Scientist: The target is a helix-turn-helix transcriptional regulator from Betaproteobacteria: MPPSIKPSDAQQRFASNMRRIRLAKNLTQEKVAEAADLHVNYISSVERAKRNISIRNIERIAIALDVPMSVLLMDEQEAQHTPAPLPASNPSKGP

The starting antibody Fv, numbered sequentially along each chain, is: VH: QVQLQQSGPRLVRPSQTLSLTCAISGDSVSNIYSRWSWIRQSPSRGLEWLGRTHYLSKWHNEYAVSVKSRITVNPDTSRNQFTLQLNSVTPEDTALYYCAREERMSGSSGRFYWGQGTLVTVSS VL: QSALTQPASVSGSPGQSITISCTGTSSDGKINIFVTWYQQHPDKAPKVLLYYVNRRPSGVSSRFSGSKSGNTASLTISGLQAEDQADYHCSSPGSGGTTVFGGGTKLTVL

Predicted complex (target, then binder):
């Protein structure tokens, strides 16, 4: 059953959350691109909801923005009216 | 369980370079989930974040505008430590200097875990 | 001057509730959900008291709570106790991925 869900709903959610977090941390798209080792045009396209971003690139952006991945994927209504949710469990990835 | 151990001189002459070292145990200076900062505290200025180094695909630095022209923060992966160099010091740089670890992806980029502190006096 | 403004001192009697404010300036020091509060006793390093506006690390009493309204974050201490006498600092992300602190607030328990 193909749903009536708009193809860009997930892309719009990520884009909106990413822009909100980036601006709250006073970061430019260029700074995020540098930190995530992604091209600035890619970052710009993601924030304009023009890209179906991979899970790997979601993680790179989350690390660059210094937030849990869950914050970037949260429901738009929750993001606007509540404190950020509890950080996701973060498995040890250190050396 | 991460521990930070600071070392360096407690007296520095004006116009010289203040150099401090922060040795890390229980974590790696190149851990992508950590950022490594220097912060100082004085009665006249309170807490003042100075700068950081951190690794994500490559090494990055950010520095406070007030010291940007005089500061360098460098990692040393072979010794698992990071350093502060502050050039051309004056008596206004007299302060208690802390190194700190900031855990990335913890939900707060200002959440620091601090070393023991080193009081540095800049005086003739 | 600090990018974040705190009152220099506040005081209260045991059992009272007190509130410490942290207000951003119009330039670099904006208050957002990433505000962090630190408690610092004499001769000790600061320790994290609250982060993400109102989240408490393990071991921090529920007497400490935080809130945010517009460009002002607030730390509230209820049931004030003698051991709460300390300096309190706020921090937030600054321009270009930097970090900024408030000027600090000395709390005196009368």
């Amino acid at each position: 059953m193909p749903p009536s869900i708009k193809p860009s709903d997930a892309q719009q959610r990520f884009a909106s959350n990413m822009r909100r977090i980036r601006l709250a941390k006073n970061l430019t798209q260029e700074k995020v691109a540098e930190a995530a080792d992604l091209h600035v045009n890619y970052i710009s396209s993601v924030e304009r909801a023009k890209r179906n971003i991979s899970i790997r690139n979601i993680e790179r952006i989350a690390i660059a923005l210094d937030v849990p991945m869950s914050v970037l994927l949260m429901d738009e209504q929750e993001a606007q009216h509540t404190p950020a949710p509890l950080p996701a469990s973060n498995p040890s990835k250190g050396p | 369980q991460v521990q930070l151990q600071q070392s360096g001189p407690r007296l520095v002459r004006p116009s010289q370079t203040l150099s401090l070292t922060c040795a890390i145990s229980g974590d790696s200076v190149s851990n992508i989930y950590s950022r490594w900062s220097w912060i100082r505290q004085s009665p006249s200025r309170g807490l003042e974040w100075l700068g950081r180094t951190h690794y994500l695909s490559k090494w990055h630095n950010e520095y406070a505008v007030s010291v940007k022209s005089r500061i360098t923060v460098n990692p040393d992966t072979s010794r698992n430590q990071f350093t502060l160099q502050l050039n051309s010091v004056t008596p206004e740089d007299t302060a208690l200097y802390y190194c700190a670890r900031e855990e990335r992806m913890s939900g707060s980029s200002g959440r620091f875990y601090w070393g023991q502190g080193t009081l540095v006096t800049v005086s003739s | 001057q600090s990018a974040l403004t705190q009152p220099a001192s506040v005081s209260g009697s045991p059992g009272q509730s007190i509130t410490i404010s942290c207000t951003g300036t119009s330039s670099d020091g904006k208050i957002n959900i990433f505000v962090t509060w630190y408690q610092q006793h004499p001769d000790k390093a600061p320790k994290v008291l609250l982060y993400y506006v109102n989240r408490r690390p393990s071991g921090v009493s529920s007497r400490f709570s935080g809130s945010k309204s517009g460009n002002t974050a607030s730390l509230t201490i209820s049931g004030l106790q003698a051991e709460d006498q300390a300096d309190y600092h706020c921090s937030s992300p600054g321009s270009g991925g930097t970090t900024v602190f408030g000027g600090g607030t000395k709390l005196t328990v009368l």

Colleague: Every structure and binding outcome here is predicted, and none is measured.

Scientist: What happens with VH S109N and VL Y52R?

Colleague: The pair is expected to reduce affinity, so the starting design remains our reference. The mutations put an amide in CDR-H3 and a positive charge in CDR-L2, but neither design has a reliable pose to explain the result.

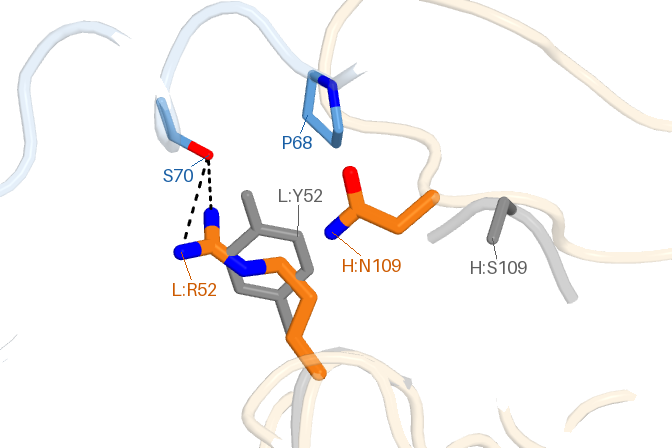
VL Y52R and VH S109N with target Pro68 and Ser70, the old binder overlaid on the new pose; old side chains are gray, new ones orange and target residues blue. Dashes in these pictures mark polar contacts in a single prediction; the text counts only contacts that most of the models share.

Scientist: And VH S108R with VL P93K?

Colleague: A predicted loss. Both add long, positive side chains, and CDR-L3 gives up a proline that restricts its backbone. With the docking uncertain, I can't say which change matters.

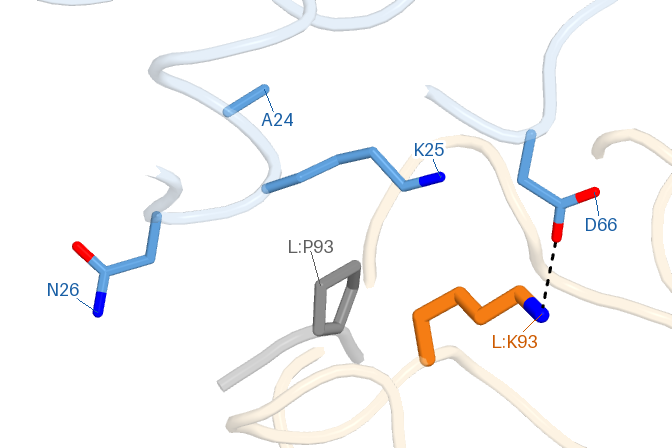
VL P93K with target Ala24, Lys25, Asn26 and Asp66.

Scientist: How about VH S57Y with VL F34S?

Colleague: That design is expected to be a weaker binder. CDR-H2 gains an aromatic ring while CDR-L1 loses one, and there are no dependable contacts to separate their effects.

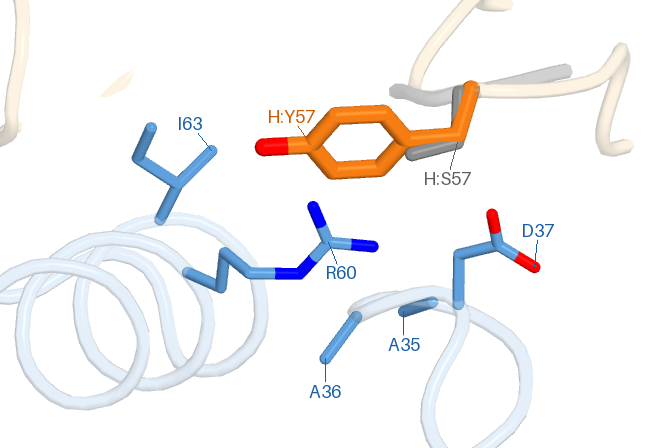
VH S57Y with target Ala35, Asp37, Arg60 and Ile63.

Scientist: What does VH L56D do alone?

Colleague: It is expected to reduce affinity. Aspartate is much costlier to bury than leucine, so this CDR-H2 position may prefer a nonpolar side chain, though that inference rests on chemistry alone.

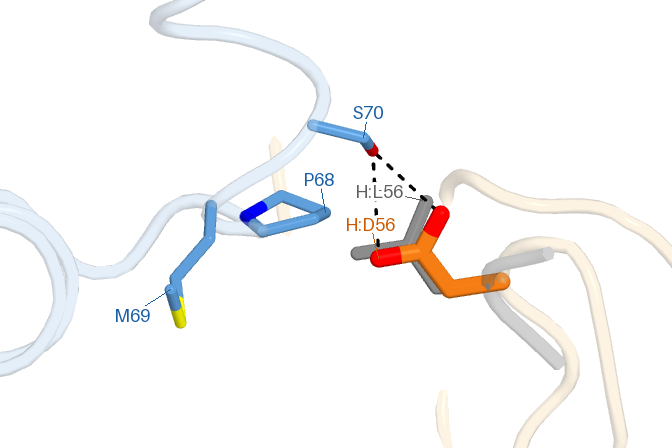
VH L56D, overlaid on the new pose, with target Pro68, Met69 and Ser70.

Scientist: And VL F34R?

Colleague: A predicted loss against the reference. A flexible, charged side chain replaces a hydrophobic ring in CDR-L1. The ring may be useful, but the binder's placement is too uncertain to show how.

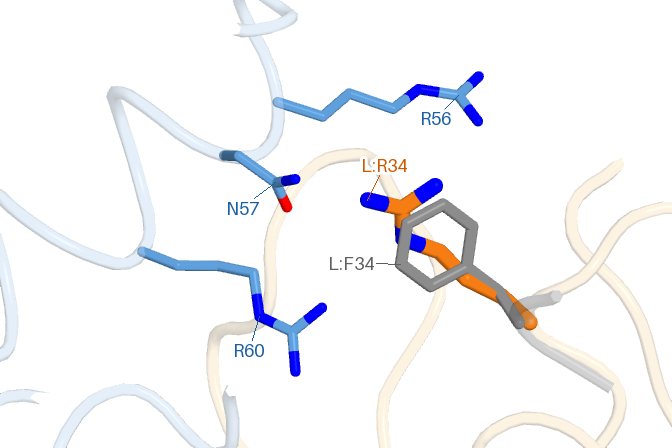
VL F34R, overlaid on the new pose, with target Arg56, Asn57 and Arg60.

Scientist: What about VH S109R with VL G94D?

Colleague: Together they are expected to make a weaker binder. Small residues in CDR-H3 and CDR-L3 become larger and charged, with no trustworthy pose to implicate either.

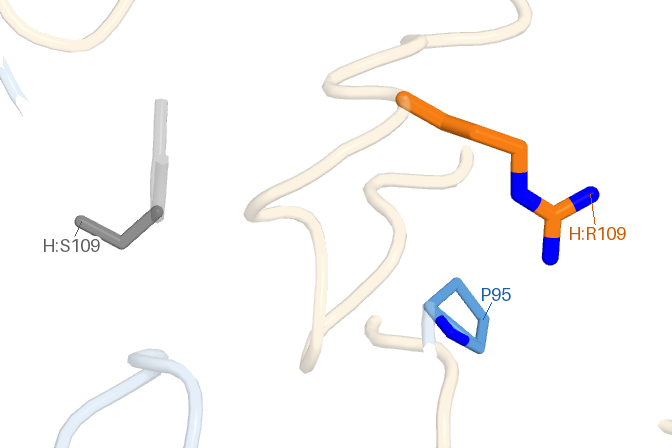
VH S109R, overlaid on the new pose, with target Pro95.

Scientist: How does VH Y33V with VL F34I fare?

Colleague: It gives a predicted loss. Both mutations exchange aromatic rings for branched aliphatic side chains, so shape may matter as well as hydrophobicity. The contacts remain unresolved.

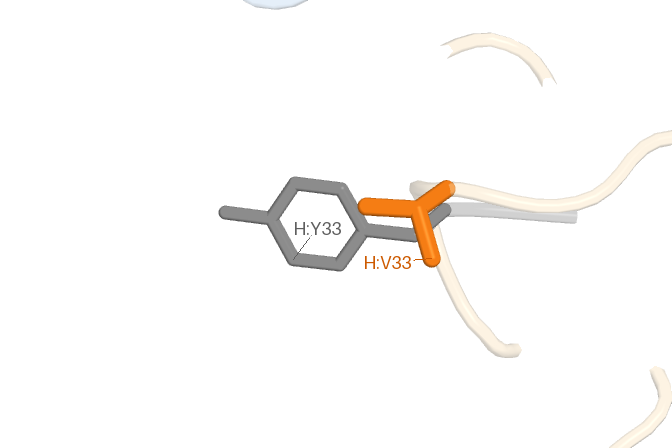
VH Y33V, overlaid on the new pose, with no target residue close enough to draw.

Scientist: And VL R55M with VL G94T?

Colleague: These are expected to reduce affinity. CDR-L2 loses a charge and CDR-L3 loses glycine's backbone freedom. Either could be responsible, and the uncertain structures don't decide it.

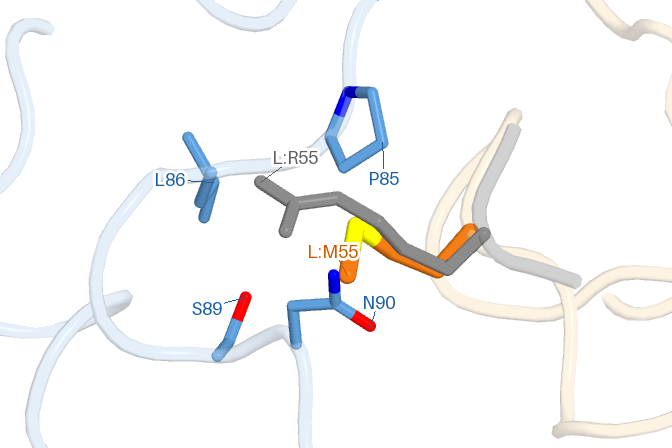
VL R55M, overlaid on the new pose, with target Pro85, Leu86, Ser89 and Asn90.

Scientist: What comes of VH K58R?

Colleague: Predicted affinity is about unchanged, and the reference stands. Both side chains are long and positive, which may make them interchangeable here, although neither design docks convincingly.

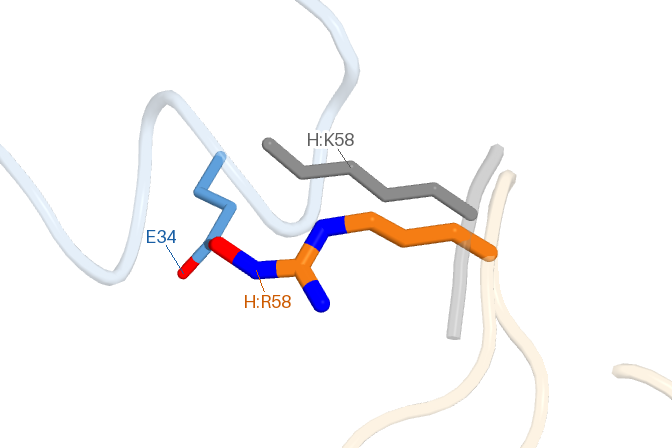
VH K58R with target Glu34.

Scientist: And VL F34Y?

Colleague: It is expected to be a weaker binder, despite adding only a hydroxyl. No reliable contacts explain that, but every replacement of VL Phe34, alone or paired, is consistent with a preference for a nonpolar ring.

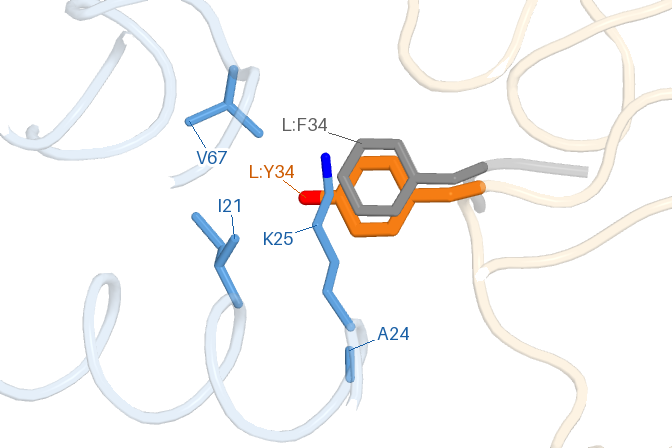
VL F34Y with target Ile21, Ala24, Lys25 and Val67.

Scientist: What about VH H54W?

Colleague: A large predicted gain, and this design becomes the reference. The histidine version has no settled pose, whereas VH Trp54 in CDR-H2 rests against target Ala35. The broader, more hydrophobic ring plausibly covers the helix surface around that small side chain and helps seat the binder.

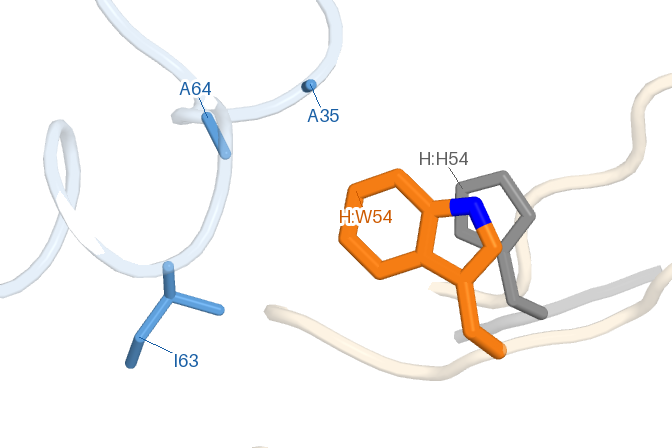
VH H54W with target Ala35, Ile63 and Ala64.

Scientist: On that background, what does VH R104N do?

Colleague: It is expected to enhance affinity and is carried forward. VH Arg104 in CDR-H3 lies against target Ile63 and Asp66, hydrogen-bonding to the former's backbone and forming a salt bridge with the latter. Asparagine keeps only the packing against Asp66, so the contacts don't explain the improvement. Perhaps the shorter, neutral residue is easier to accommodate.

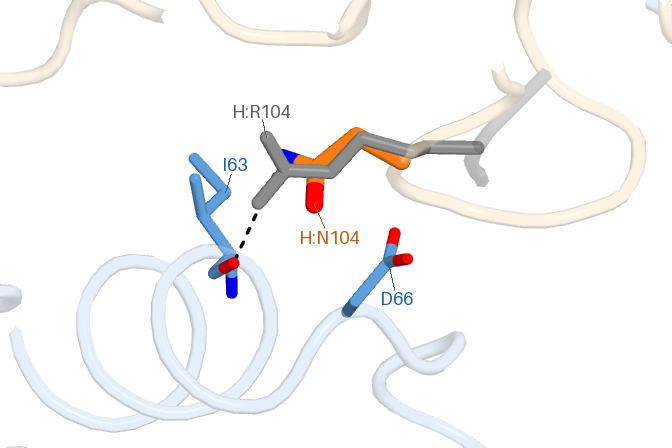
VH R104N, overlaid on the new pose, with target Ile63 and Asp66.

Scientist: And VH G107H?

Colleague: A predicted loss, so glycine stays. Neither residue touches the target consistently. The pose shifts and VH Glu102 no longer sits near the like charge of target Asp66, which ought to help. The cost may instead lie in the conformation of CDR-H3.

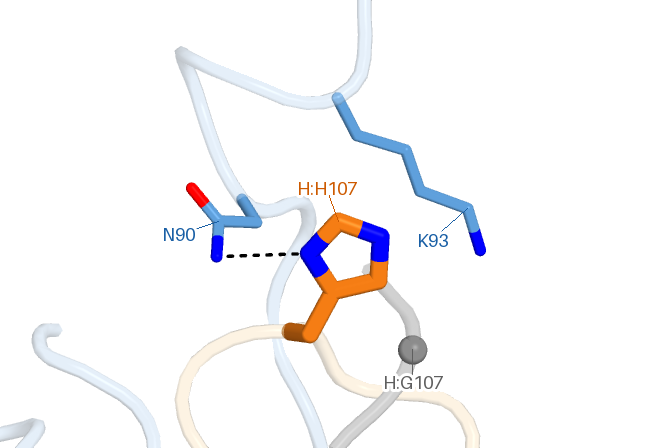
VH G107H, overlaid on the new pose, with target Asn90 and Lys93.

Scientist: How about VH S108G with VL G94D?

Colleague: That is expected to be a much weaker binder than the reference. The backbones of VL Gly94 and Pro93 lose their hydrogen bonds to target Asn26, and the new aspartate only grazes target Lys25. VH position 108 goes from no stable contact to brushing target Asp66. VH Met105 gains packing against target Ala62 and Val67 and a backbone hydrogen bond to Asp66, apparently without compensating. I suspect the lost hold on Asn26, but neither mutation is isolated.

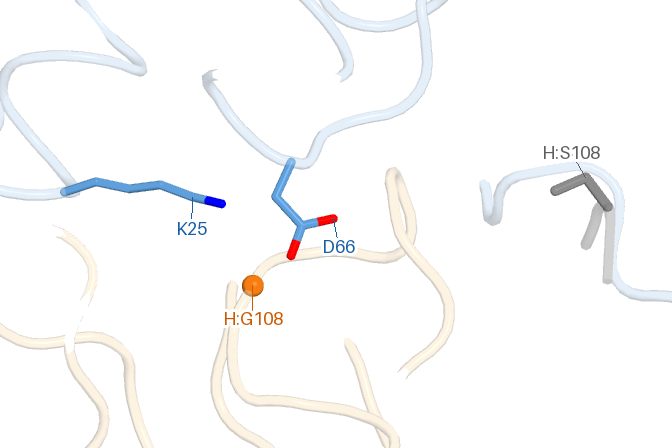
VH S108G, overlaid on the new pose, with target Lys25 and Asp66.

Scientist: What about VH E102T with VL I33E?

Colleague: This design is expected to be a stronger binder and becomes the reference. Threonine makes no lasting contact, but removes the negative charge of VH Glu102 near target Asp66. In CDR-L1, isoleucine's packing against target Pro83 gives way to a glutamate salt bridge with target Arg20. The pose also moves, and VH His60 loses hydrogen bonds to target Glu34 and the Ala35 backbone. Better charge matching may outweigh those losses, though the credit belongs to the pair.

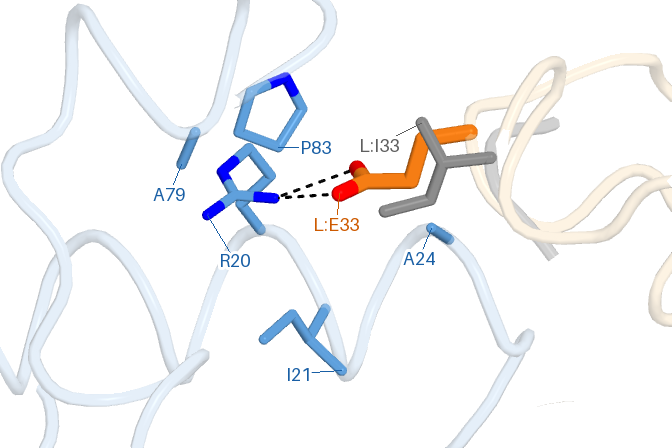
VL I33E with target Arg20, Ile21, Ala24, Ala79 and Pro83.

Scientist: And VH M105Y with VH S106L?

Colleague: Little change in affinity is predicted, so neither is kept. VH Met105 sits against target Pro68, whereas tyrosine only skims it and Glu59. VH Ser106 lightly touches target Asn90, Pro91 and Ser92, while leucine finds no steady partner. The binder shifts and VH Tyr33 gains packing against target Glu59, possibly offsetting what is lost.

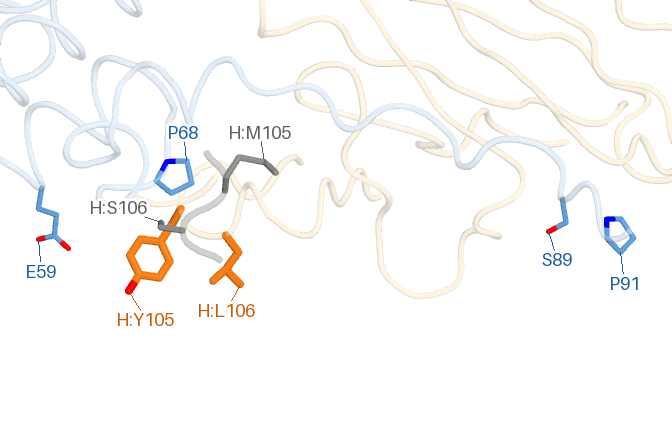
VH M105Y and VH S106L with target Glu59, Pro68, Ser89 and Pro91.

Scientist: What does VH Y113S do?

Colleague: It is expected to leave affinity about level, and the reference stays. The pose moves, but neither side chain holds a contact with the target, which may be why the ring seems dispensable.

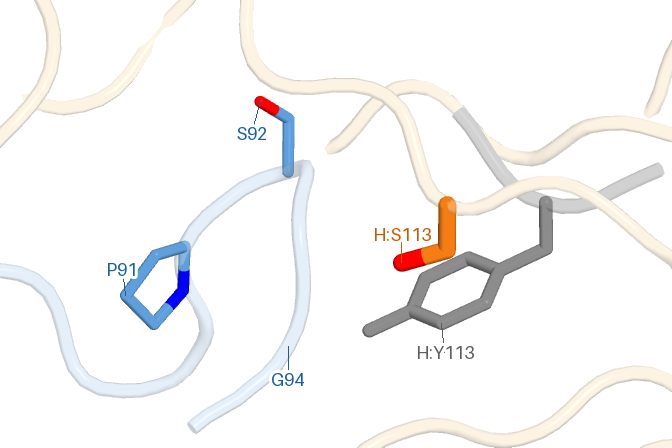
VH Y113S with target Pro91, Ser92 and Gly94.

Scientist: Which design ranks highest overall?

Colleague: The one carrying VH H54W, VH E102T, VH R104N and VL I33E. It has a confidently modelled interface and is expected to be a far stronger binder than the start: VH: QVQLQQSGPRLVRPSQTLSLTCAISGDSVSNIYSRWSWIRQSPSRGLEWLGRTWYLSKWHNEYAVSVKSRITVNPDTSRNQFTLQLNSVTPEDTALYYCARTENMSGSSGRFYWGQGTLVTVSS VL: QSALTQPASVSGSPGQSITISCTGTSSDGKINEFVTWYQQHPDKAPKVLLYYVNRRPSGVSSRFSGSKSGNTASLTISGLQAEDQADYHCSSPGSGGTTVFGGGTKLTVL

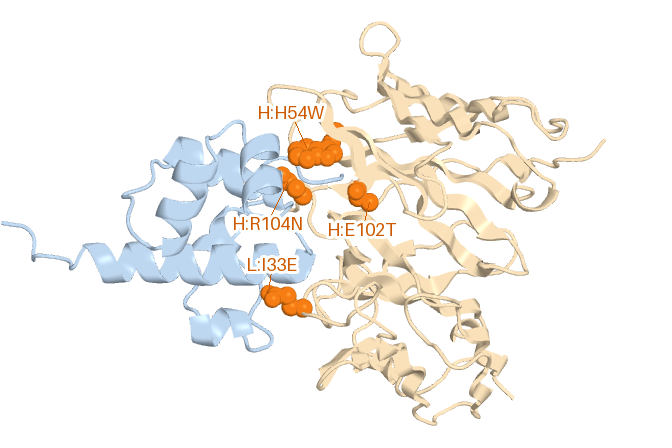
The final complex, with the target pale blue, the binder pale orange and side chains that differ from the start as orange spheres.

Scientist: So what does this target want from a binder?

Colleague: The predictions favor hydrophobic cover for its helices. VH Trp54, the clearest single improvement, lies against target Ala35 and Ile63 in the final model, and VH Ile32, Tyr33 and Leu56 also gather around Ile63. VL Phe34 lays a nonpolar ring against target Ile21, Ala24, Lys25 and Val67, while VH Met105 meets target Pro68.

Around those patches, they favor matched polar partners: a positive side chain at VH 58 for target Glu34, a negative one at VL 33 for target Arg20, and compact, neutral residues at VH 102 and 104, the latter against target Asp66. Hydrogen bonds join VH Tyr33, Ser57 and Arg35 to target Glu59, Arg60 and the Ile63 backbone, respectively, and the backbones of VL Pro93, Gly94 and Gly96 hold target Asn26.

They argue against aspartate at VH 56, histidine at VH 107 and replacing VL Phe34. They also favor leaving VL Pro93 and Gly94 alone, although that evidence comes only from paired mutations.